# Reading a nanobody's interface with TonB, mutation by mutation

An arginine projected from a helix of the target, the energy transducer TonB from Parashewanella hymeniacidonis, offering a binder both a positive charge and a hydrocarbon stem to lean against. Nearby lay a loop, a second helix and an exposed strand edge. All structures and binding effects described here were predicted; none were measured.

Target sequence: MPINAAGKFNQYWITEKDQQNTILTLKQRNLLQKHSVKVVATYLVDSNGNVYDVKITESNGEGLFAEKVKLSLQRRVYKPAKTNPNRQPVYNRSQAEFAINKK

Starting nanobody: QVQLQESGGGLVQPGGSLRLSCAASGRISSNYNMSWFRQAPGKEREFVAVASRGGGRTFYADSVQGRFTVSRDDAKNTVYLQMNSLKPEDTAVYYCAIEDFPSSLNLITYWGQGTQVTVSA

Backbone model:
Amino acid sequence: MPINAAGKFNQYWITEKDQQNTILTLKQRNLLQKHSVKVVATYLVDSNGNVYDVKITESNGEGLFAEKVKLSLQRRVYKPAKTNPNRQPVYNRSQAEFAINKK
Amino acid sequence: QVQLQESGGGLVQPGGSLRLSCAASGRISSNYNMSWFRQAPGKEREFVAVASRGGGRTFYADSVQGRFTVSRDDAKNTVYLQMNSLKPEDTAVYYCAIEDFPSSLNLITYWGQGTQVTVSA
Repeated sequence: MPINAAGKFNQYWITEKDQQNTILTLKQRNLLQKHSVKVVATYLVDSNGNVYDVKITESNGEGLFAEKVKLSLQRRVYKPAKTNPNRQPVYNRSQAEFAINKK
Repeated sequence: QVQLQESGGGLVQPGGSLRLSCAASGRISSNYNMSWFRQAPGKEREFVAVASRGGGRTFYADSVQGRFTVSRDDAKNTVYLQMNSLKPEDTAVYYCAIEDFPSSLNLITYWGQGTQVTVSA
């Protein structure tokens, strides 16, 4: 049975592969000229370190970043942390951030 | 810390050409785009062009398509903007930017100081 990571995700799972799609659409770039975008998603990491059940729960991205965040999470692979030898499946909540004007 | 240094701006007559350069230094992730934006007086900053890592994918704003060419030299962490057939409406401060993806869920944008391009008779 999966448990809620409850802010302790890195005690269970560590990122092994993180495939990145750096292509941004013109609409995404135009929005980022106005403000940074934060997207919150929930998801399951199973006993093999694969990601399932990705849901966007919060966003200030006007829907423009939801698919990018879902795809990024779905393509991730995790490995068990040293503190997780039994490969405990967990639910996790993550915040993606697309920031502008790093100054 | 990422630092960007633009050069190549100046005054040019309509129909003329300029080539902008921007060199990046500092710690950047292995996965980043280099891009150009511009800001004309009284207007919001707008996207101009982007080159992905390796230079294989480029994308342009409609207003500059066919006149501007972006390229990059990854060994020097430098992006170029060749601007041809310049028009008065191209007058702006041109900013270099790094779109840095430390992870698939994070983007950090770093900005240069800008270089002035003025197109007038």

Residues are numbered sequentially along each chain, not by an antibody scheme. At the start, that arginine, TonB's Arg29, formed a salt bridge with the nanobody's Glu99, while the third binding loop, CDR3, paired with the target strand. Each candidate carried mutations in the nanobody and was compared with the parent sequence, meaning the best design up to that point.

## 1. L105F

Replacing Leu105 in CDR3 with phenylalanine was predicted to impair binding. The leucine had nestled among TonB's Val69, Leu73, Arg76 and Ala96. The ring kept the backbone hydrogen bond to target Glu97 but traded Val69 for Ser94, suggesting that a flat aromatic group fitted this pocket less well than a branched chain.

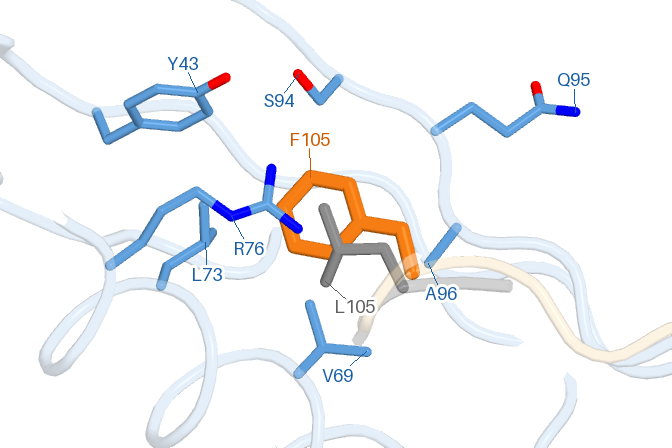
L105F is shown with the old side chain in gray, the new one in orange and target residues, including Val69, Leu73 and Arg76, in blue. Here and below, any dashes link polar atoms that lie close in one sampled model; the discussion ignores those that don't recur across predictions.

## 2. F101A and N106K

This pair of CDR3 mutations ranked lower than the parent sequence. Phe101 had rested against TonB's Thr22 and Leu24, whereas alanine hardly reached that loop. Position 106 only grazed target Glu97, and lysine formed no salt bridge there. Lost aromatic packing seemed the likelier cause, although the mutations were not separated.

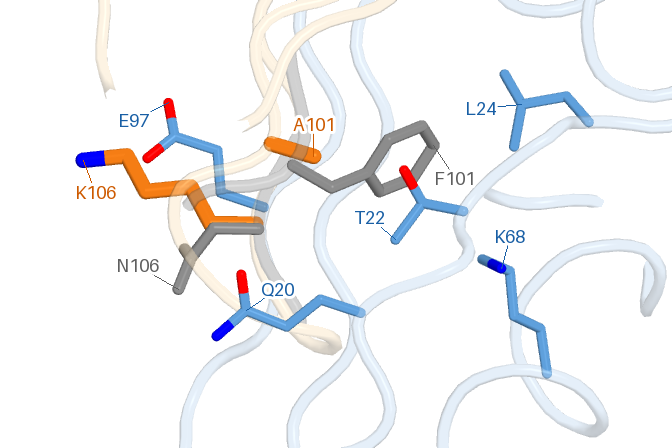
F101A and N106K appear with target Thr22, Leu24 and Glu97.

## 3. L107P and T109I

Together, L107P and T109I were predicted to be very harmful. The original CDR3 residues had hydrogen-bonded to the backbone of TonB's strand at Glu97 and Ala99. The candidate could not be placed reliably, so its contacts were unknown. Proline lacks the amide hydrogen used in strand pairing, and isoleucine lacks threonine's hydroxyl; either loss could have mattered.

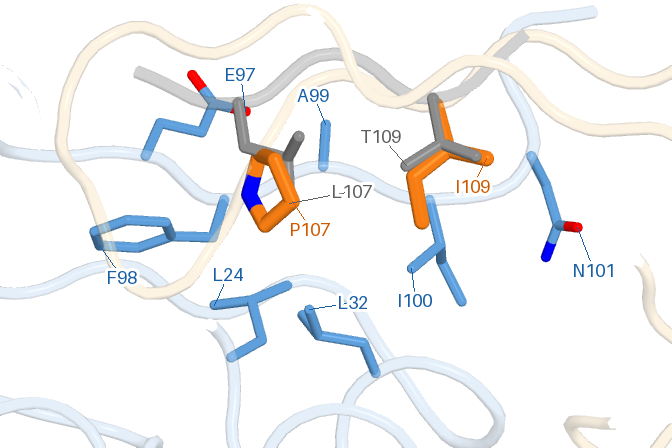
L107P and T109I are overlaid on the parent pose beside target Glu97, Phe98 and Ala99.

## 4. L105K and T109H

The candidate carrying L105K and T109H was expected to be a much weaker binder, and no trustworthy arrangement of its complex emerged. In the parent geometry, lysine would have brought a charge into the largely nonpolar pocket beside TonB's positive Arg76. Histidine would have replaced a threonine bonded to target Ala99. Both were plausible liabilities.

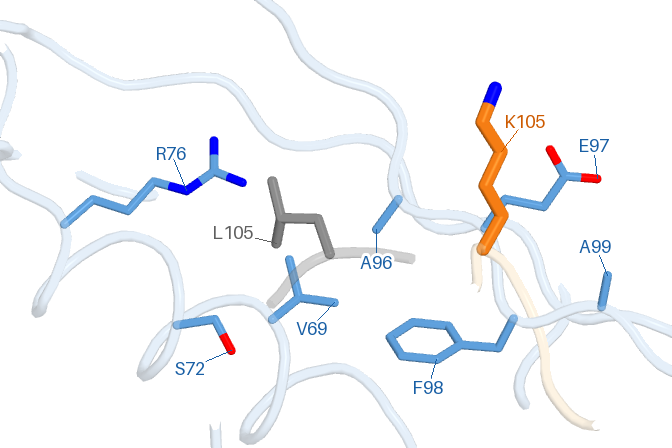
L105K is superimposed on the parent pose near target Val69, Arg76 and Ala96.

## 5. P102R and L105F

Combining P102R with L105F was predicted to destabilize the complex greatly. Pro102 in CDR3 had brushed TonB's Gln20; arginine found no lasting partner, and the nanobody's Asn31 lost its hydrogen bond to that glutamine. Phe105 still occupied the pocket. Since L105F alone had cost less, P102R probably added harm, perhaps by loosening a loop that proline had held in shape.

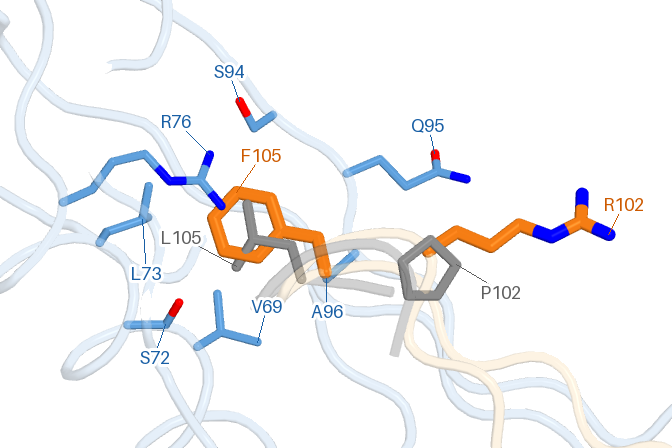
L105F and P102R are shown with target Val69, Leu73, Arg76 and Ser94.

## 6. I108T

I108T was predicted to be harmless but brought no gain, and it was not kept. Isoleucine at this CDR3 position had only skimmed TonB's Ala99, and threonine was similarly distant from target Ala99 and Asn101. Side chains alternate direction along a strand, which may explain why this one mattered little despite its closely engaged neighbors.

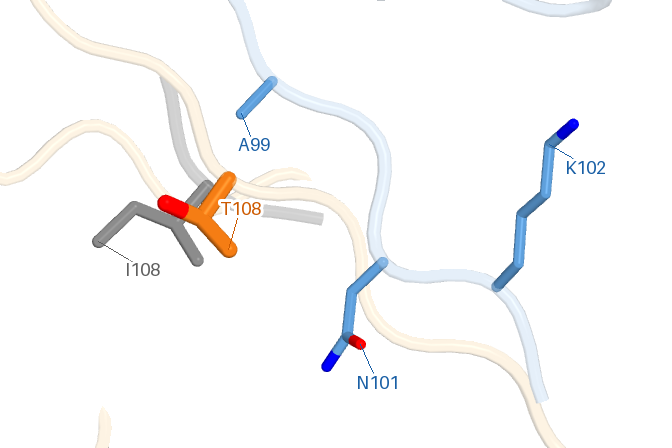
I108T appears beside target Ala99, Asn101 and Lys102.

## 7. L107M

Methionine in place of Leu107 was predicted to improve binding. It preserved the backbone hydrogen bonds to TonB's Glu97 and Ala99 and the packing against Phe98, while also reaching target Leu24. A longer, more flexible nonpolar chain apparently filled the space better without disturbing the pairing of CDR3. L107M became part of the parent sequence.

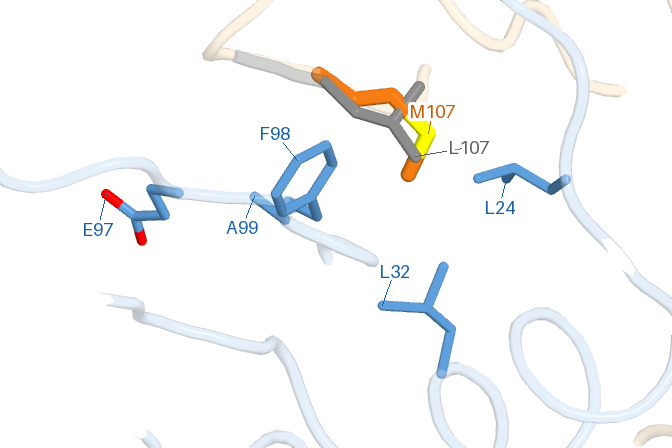
L107M is shown among target Leu24, Leu32 and Phe98.

## 8. N33I and R57Y

With N33I in CDR1 and R57Y in CDR2, the candidate ranked far lower. Asn33 had hydrogen-bonded to both the backbone and the side chain of TonB's Thr22, and Arg57 had lain against target Ile23. The new complex was too uncertain to interpret. Isoleucine's side chain cannot make hydrogen bonds, a possible explanation that this pair alone could not establish.

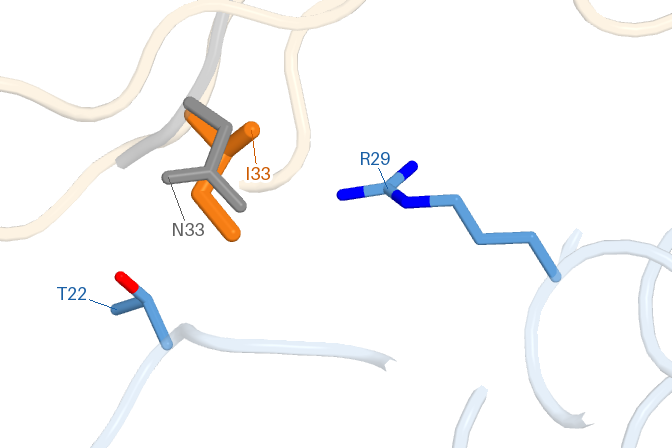
N33I is laid over the parent pose near target Thr22 and Arg29.

## 9. V50D

The single CDR2 mutation V50D was predicted to impair binding severely. Val50 had packed against TonB's Arg29, and the aspartate version yielded no dependable binding geometry. An acid beside an arginine can look attractive, but the nanobody's Glu99 already supplied one. A second may have repelled the first while paying a price for shedding water.

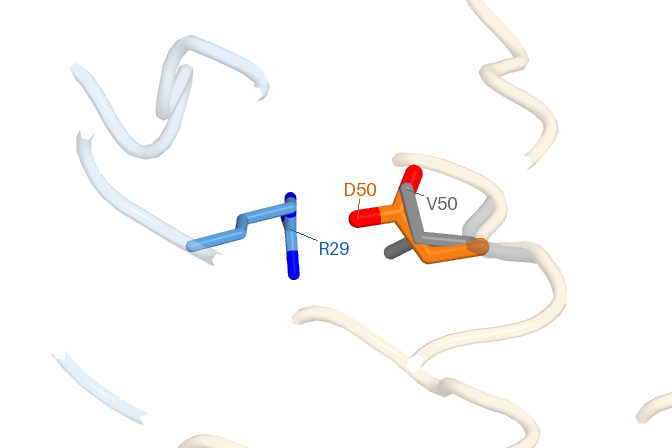
V50D is placed on the parent pose beside target Arg29.

## 10. F101Y and S104V

A much weaker binder was expected from F101Y with S104V. In CDR3, Tyr101 contacted TonB's Asn21 instead of Thr22 and Leu24, while Val104 met target Gln19 and lacked serine's hydrogen bonds to Asp18. The nanobody's Asn31 and Asn33 also lost hydrogen bonds. The polar network along the target loop appeared to have shifted, though neither mutation could be singled out.

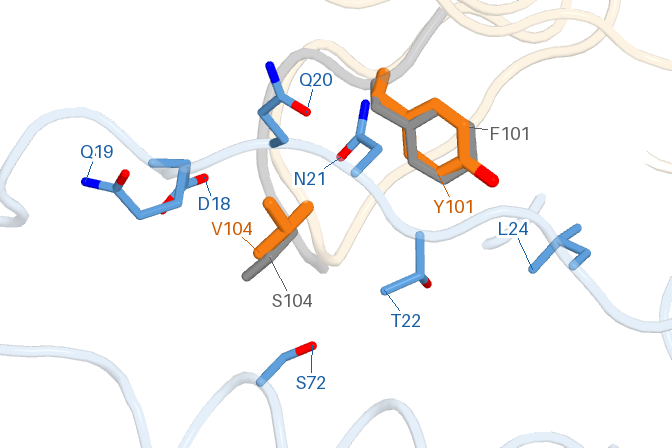
S104V and F101Y appear with target Asp18, Gln19, Asn21 and Thr22.

## 11. L105E

On its own, L105E was predicted to be highly destabilizing. Leucine had filled the pocket lined by TonB's Val69, Leu73 and Ala96, and no convincing placement was found with glutamate. Target Arg76 offered an opposite charge, but that presumably could not repay the cost of burying a carboxylate among nonpolar groups.

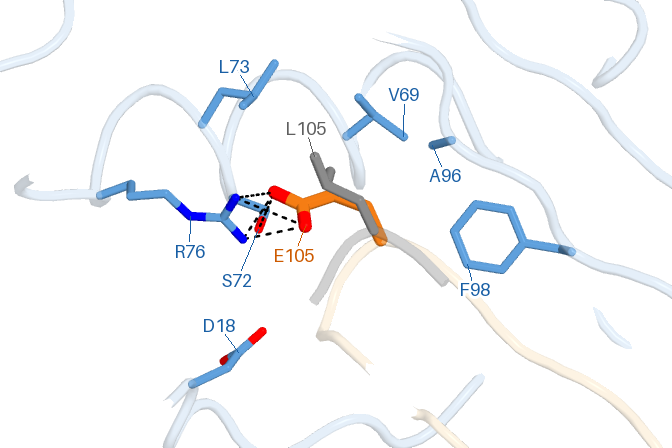
L105E is shown with target Val69, Leu73, Arg76 and Ala96.

## 12. E99D and F101S

Shortening two CDR3 side chains through E99D and F101S was predicted to be harmful. Asp99 retained the salt bridge to TonB's Arg29, but Ser101 gave up the packing against target Thr22 and Leu24. The nanobody's Phe47 and Val50 also lost contact with the arginine, while Phe37 moved onto it. As with F101A, removing the ring may have been costly, and the shorter acid may have rearranged its surroundings.

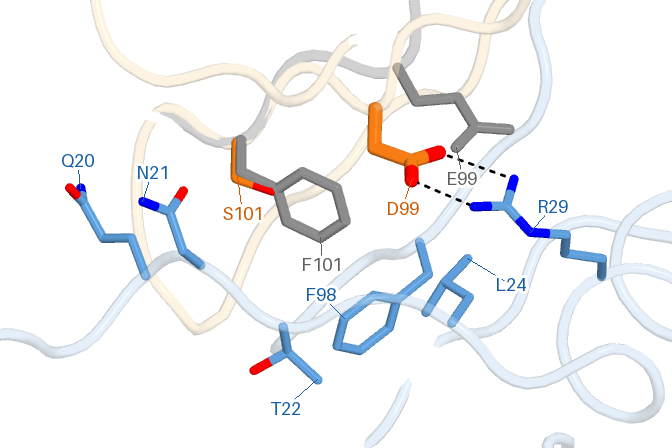
F101S and E99D appear near target Thr22, Leu24 and Arg29.

## 13. R57Y and S103T

R57Y paired with S103T ranked higher, and both were carried forward. Tyr57 lay against TonB's Ile23 as arginine had, and Thr103 in CDR3 kept serine's glancing contacts with target Asp18, Gln20 and Arg76. These unchanged contacts did not explain the gain. The result did suggest that N33I had been the main problem in candidate 8.

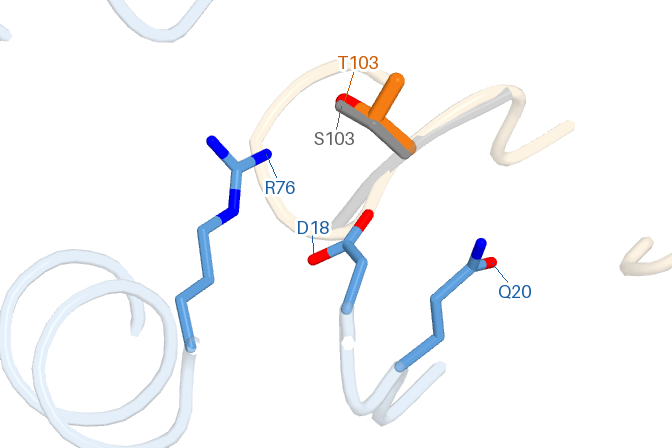
S103T is shown beside target Asp18, Gln20 and Arg76.

## 14. N31H and F59M

N31H in CDR1 and F59M in CDR2 were jointly predicted to stabilize the complex, and they entered the parent sequence. Phe59 had scarcely reached TonB's Leu26, whereas methionine settled against both Thr25 and Leu26. His31 stayed against target Gln20 without asparagine's hydrogen bond.

Elsewhere, the nanobody's Tyr57 and Trp111 gained hydrogen bonds to the target backbone, and its Arg45 lost one to TonB's Gln33. A better fit by the flexible methionine was a reasonable interpretation, but the credit belonged to the pair.

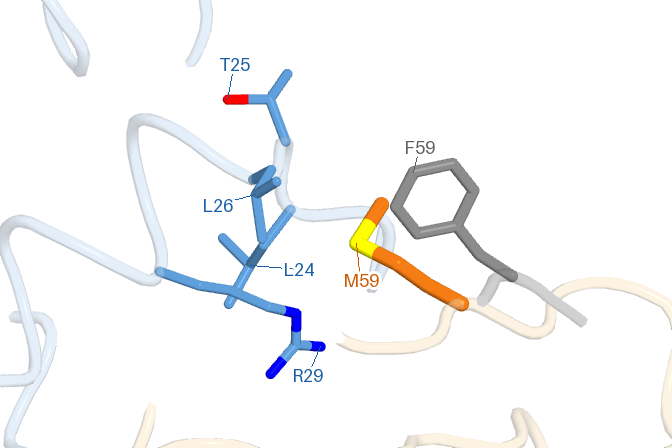
F59M appears with target Leu24, Thr25, Leu26 and Arg29.

## 15. T103V and L105F

This CDR3 combination ranked far below the parent sequence. Val103 remained at the margin of the interface, as threonine had. Phe105 lost leucine's contact with TonB's Val69 and its backbone pairing with Glu97, although the nanobody's Asn106 gained a bond to that backbone. Binder Ser104 also lost its bond to target Ser72. The bulky ring may have displaced this stretch, with valine possibly contributing.

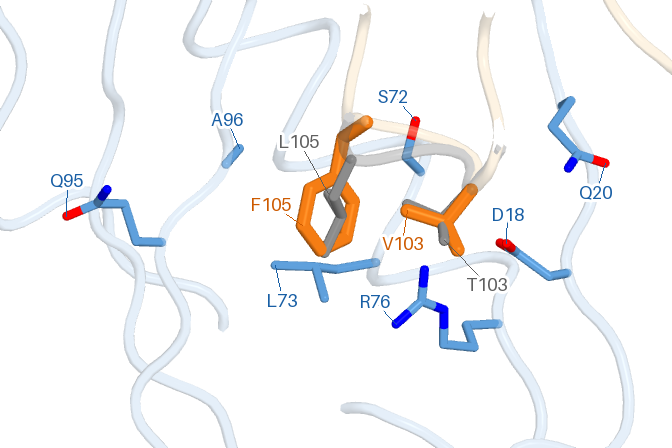
L105F and T103V are shown near target Asp18, Ser72, Leu73 and Arg76.

## 16. L105F and M107L

Introducing L105F while reverting Met107 to leucine was predicted to impair binding. Leu107 held the same strand contacts as methionine, but Phe105 again lost touch with TonB's Val69. The nanobody's Ser104 exchanged its bond to target Ser72 for one to Arg76. The outcome agreed with candidates 1 and 7, which had separately favored leucine at 105 and methionine at 107.

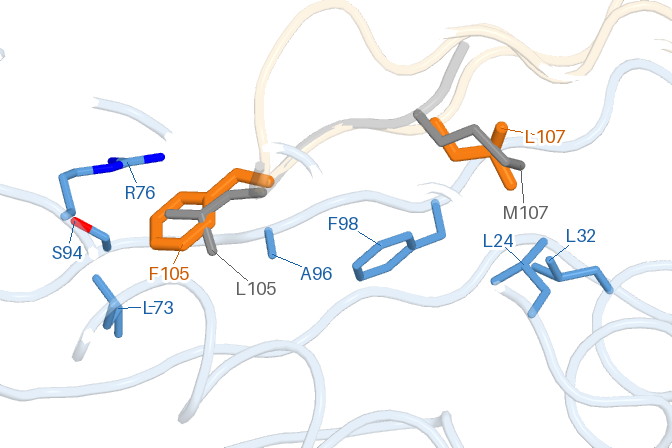
L105F and M107L appear among target Leu24, Leu73, Ala96 and Phe98.

## 17. Y57Q and T109L

Y57Q with T109L was predicted to weaken binding sharply. In CDR2, Gln57 still touched TonB's Ile23 but lacked tyrosine's hydrogen bonds to Arg29 and the Leu24 backbone. In CDR3, Leu109 maintained strand pairing but lost threonine's side-chain bond to target Ala99. Contacts with TonB's Thr22 and Thr25 also fell away. Each mutation removed a hydroxyl that had a partner, so both could have contributed.

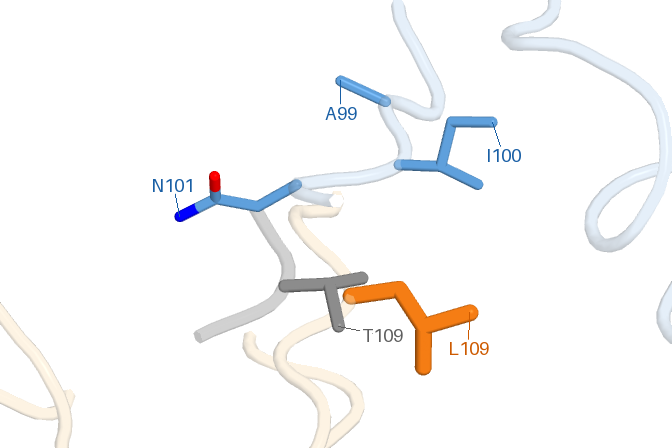
T109L is shown beside target Ala99, Ile100 and Asn101.

## The final design and what TonB asks of a binder

Candidate 14 was the best overall. Carrying N31H, R57Y, F59M, S103T and L107M, it ranked far higher than the starting nanobody, and its interface was predicted with confidence.

Final sequence: QVQLQESGGGLVQPGGSLRLSCAASGRISSHYNMSWFRQAPGKEREFVAVASRGGGYTMYADSVQGRFTVSRDDAKNTVYLQMNSLKPEDTAVYYCAIEDFPTSLNMITYWGQGTQVTVSA

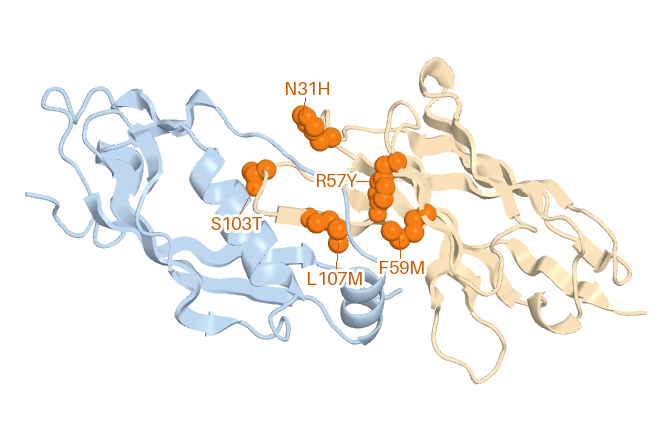
The whole final complex shows TonB in pale blue and the nanobody in pale orange, with side chains that differ from the start as orange spheres.

The predictions favored a CDR3 that paired with TonB's strand through binder positions 105, 107 and 109. Leucine suited the pocket at 105, methionine was preferred at 107 beside target Phe98, and threonine at 109 added a hydroxyl bond to the target backbone.

Around TonB's Arg29, the favored binder supplied Glu99 for the charge and nonpolar Phe47 and Val50 for packing. Along the target loop, it kept an aromatic Phe101 and the small hydrogen-bonding residues Asn33 and Ser104. Its Tyr57 and Met59 extended that surface, though each arrived alongside another mutation.

The predictions argued against a charge or a phenylalanine at binder position 105 and an acid at 50. With less certainty, because the mutations came in pairs, they also disfavored proline at 107, replacing Pro102, shrinking Phe101, and removing the hydrogen-bonding groups of Asn33, Tyr57, Ser104 or Thr109.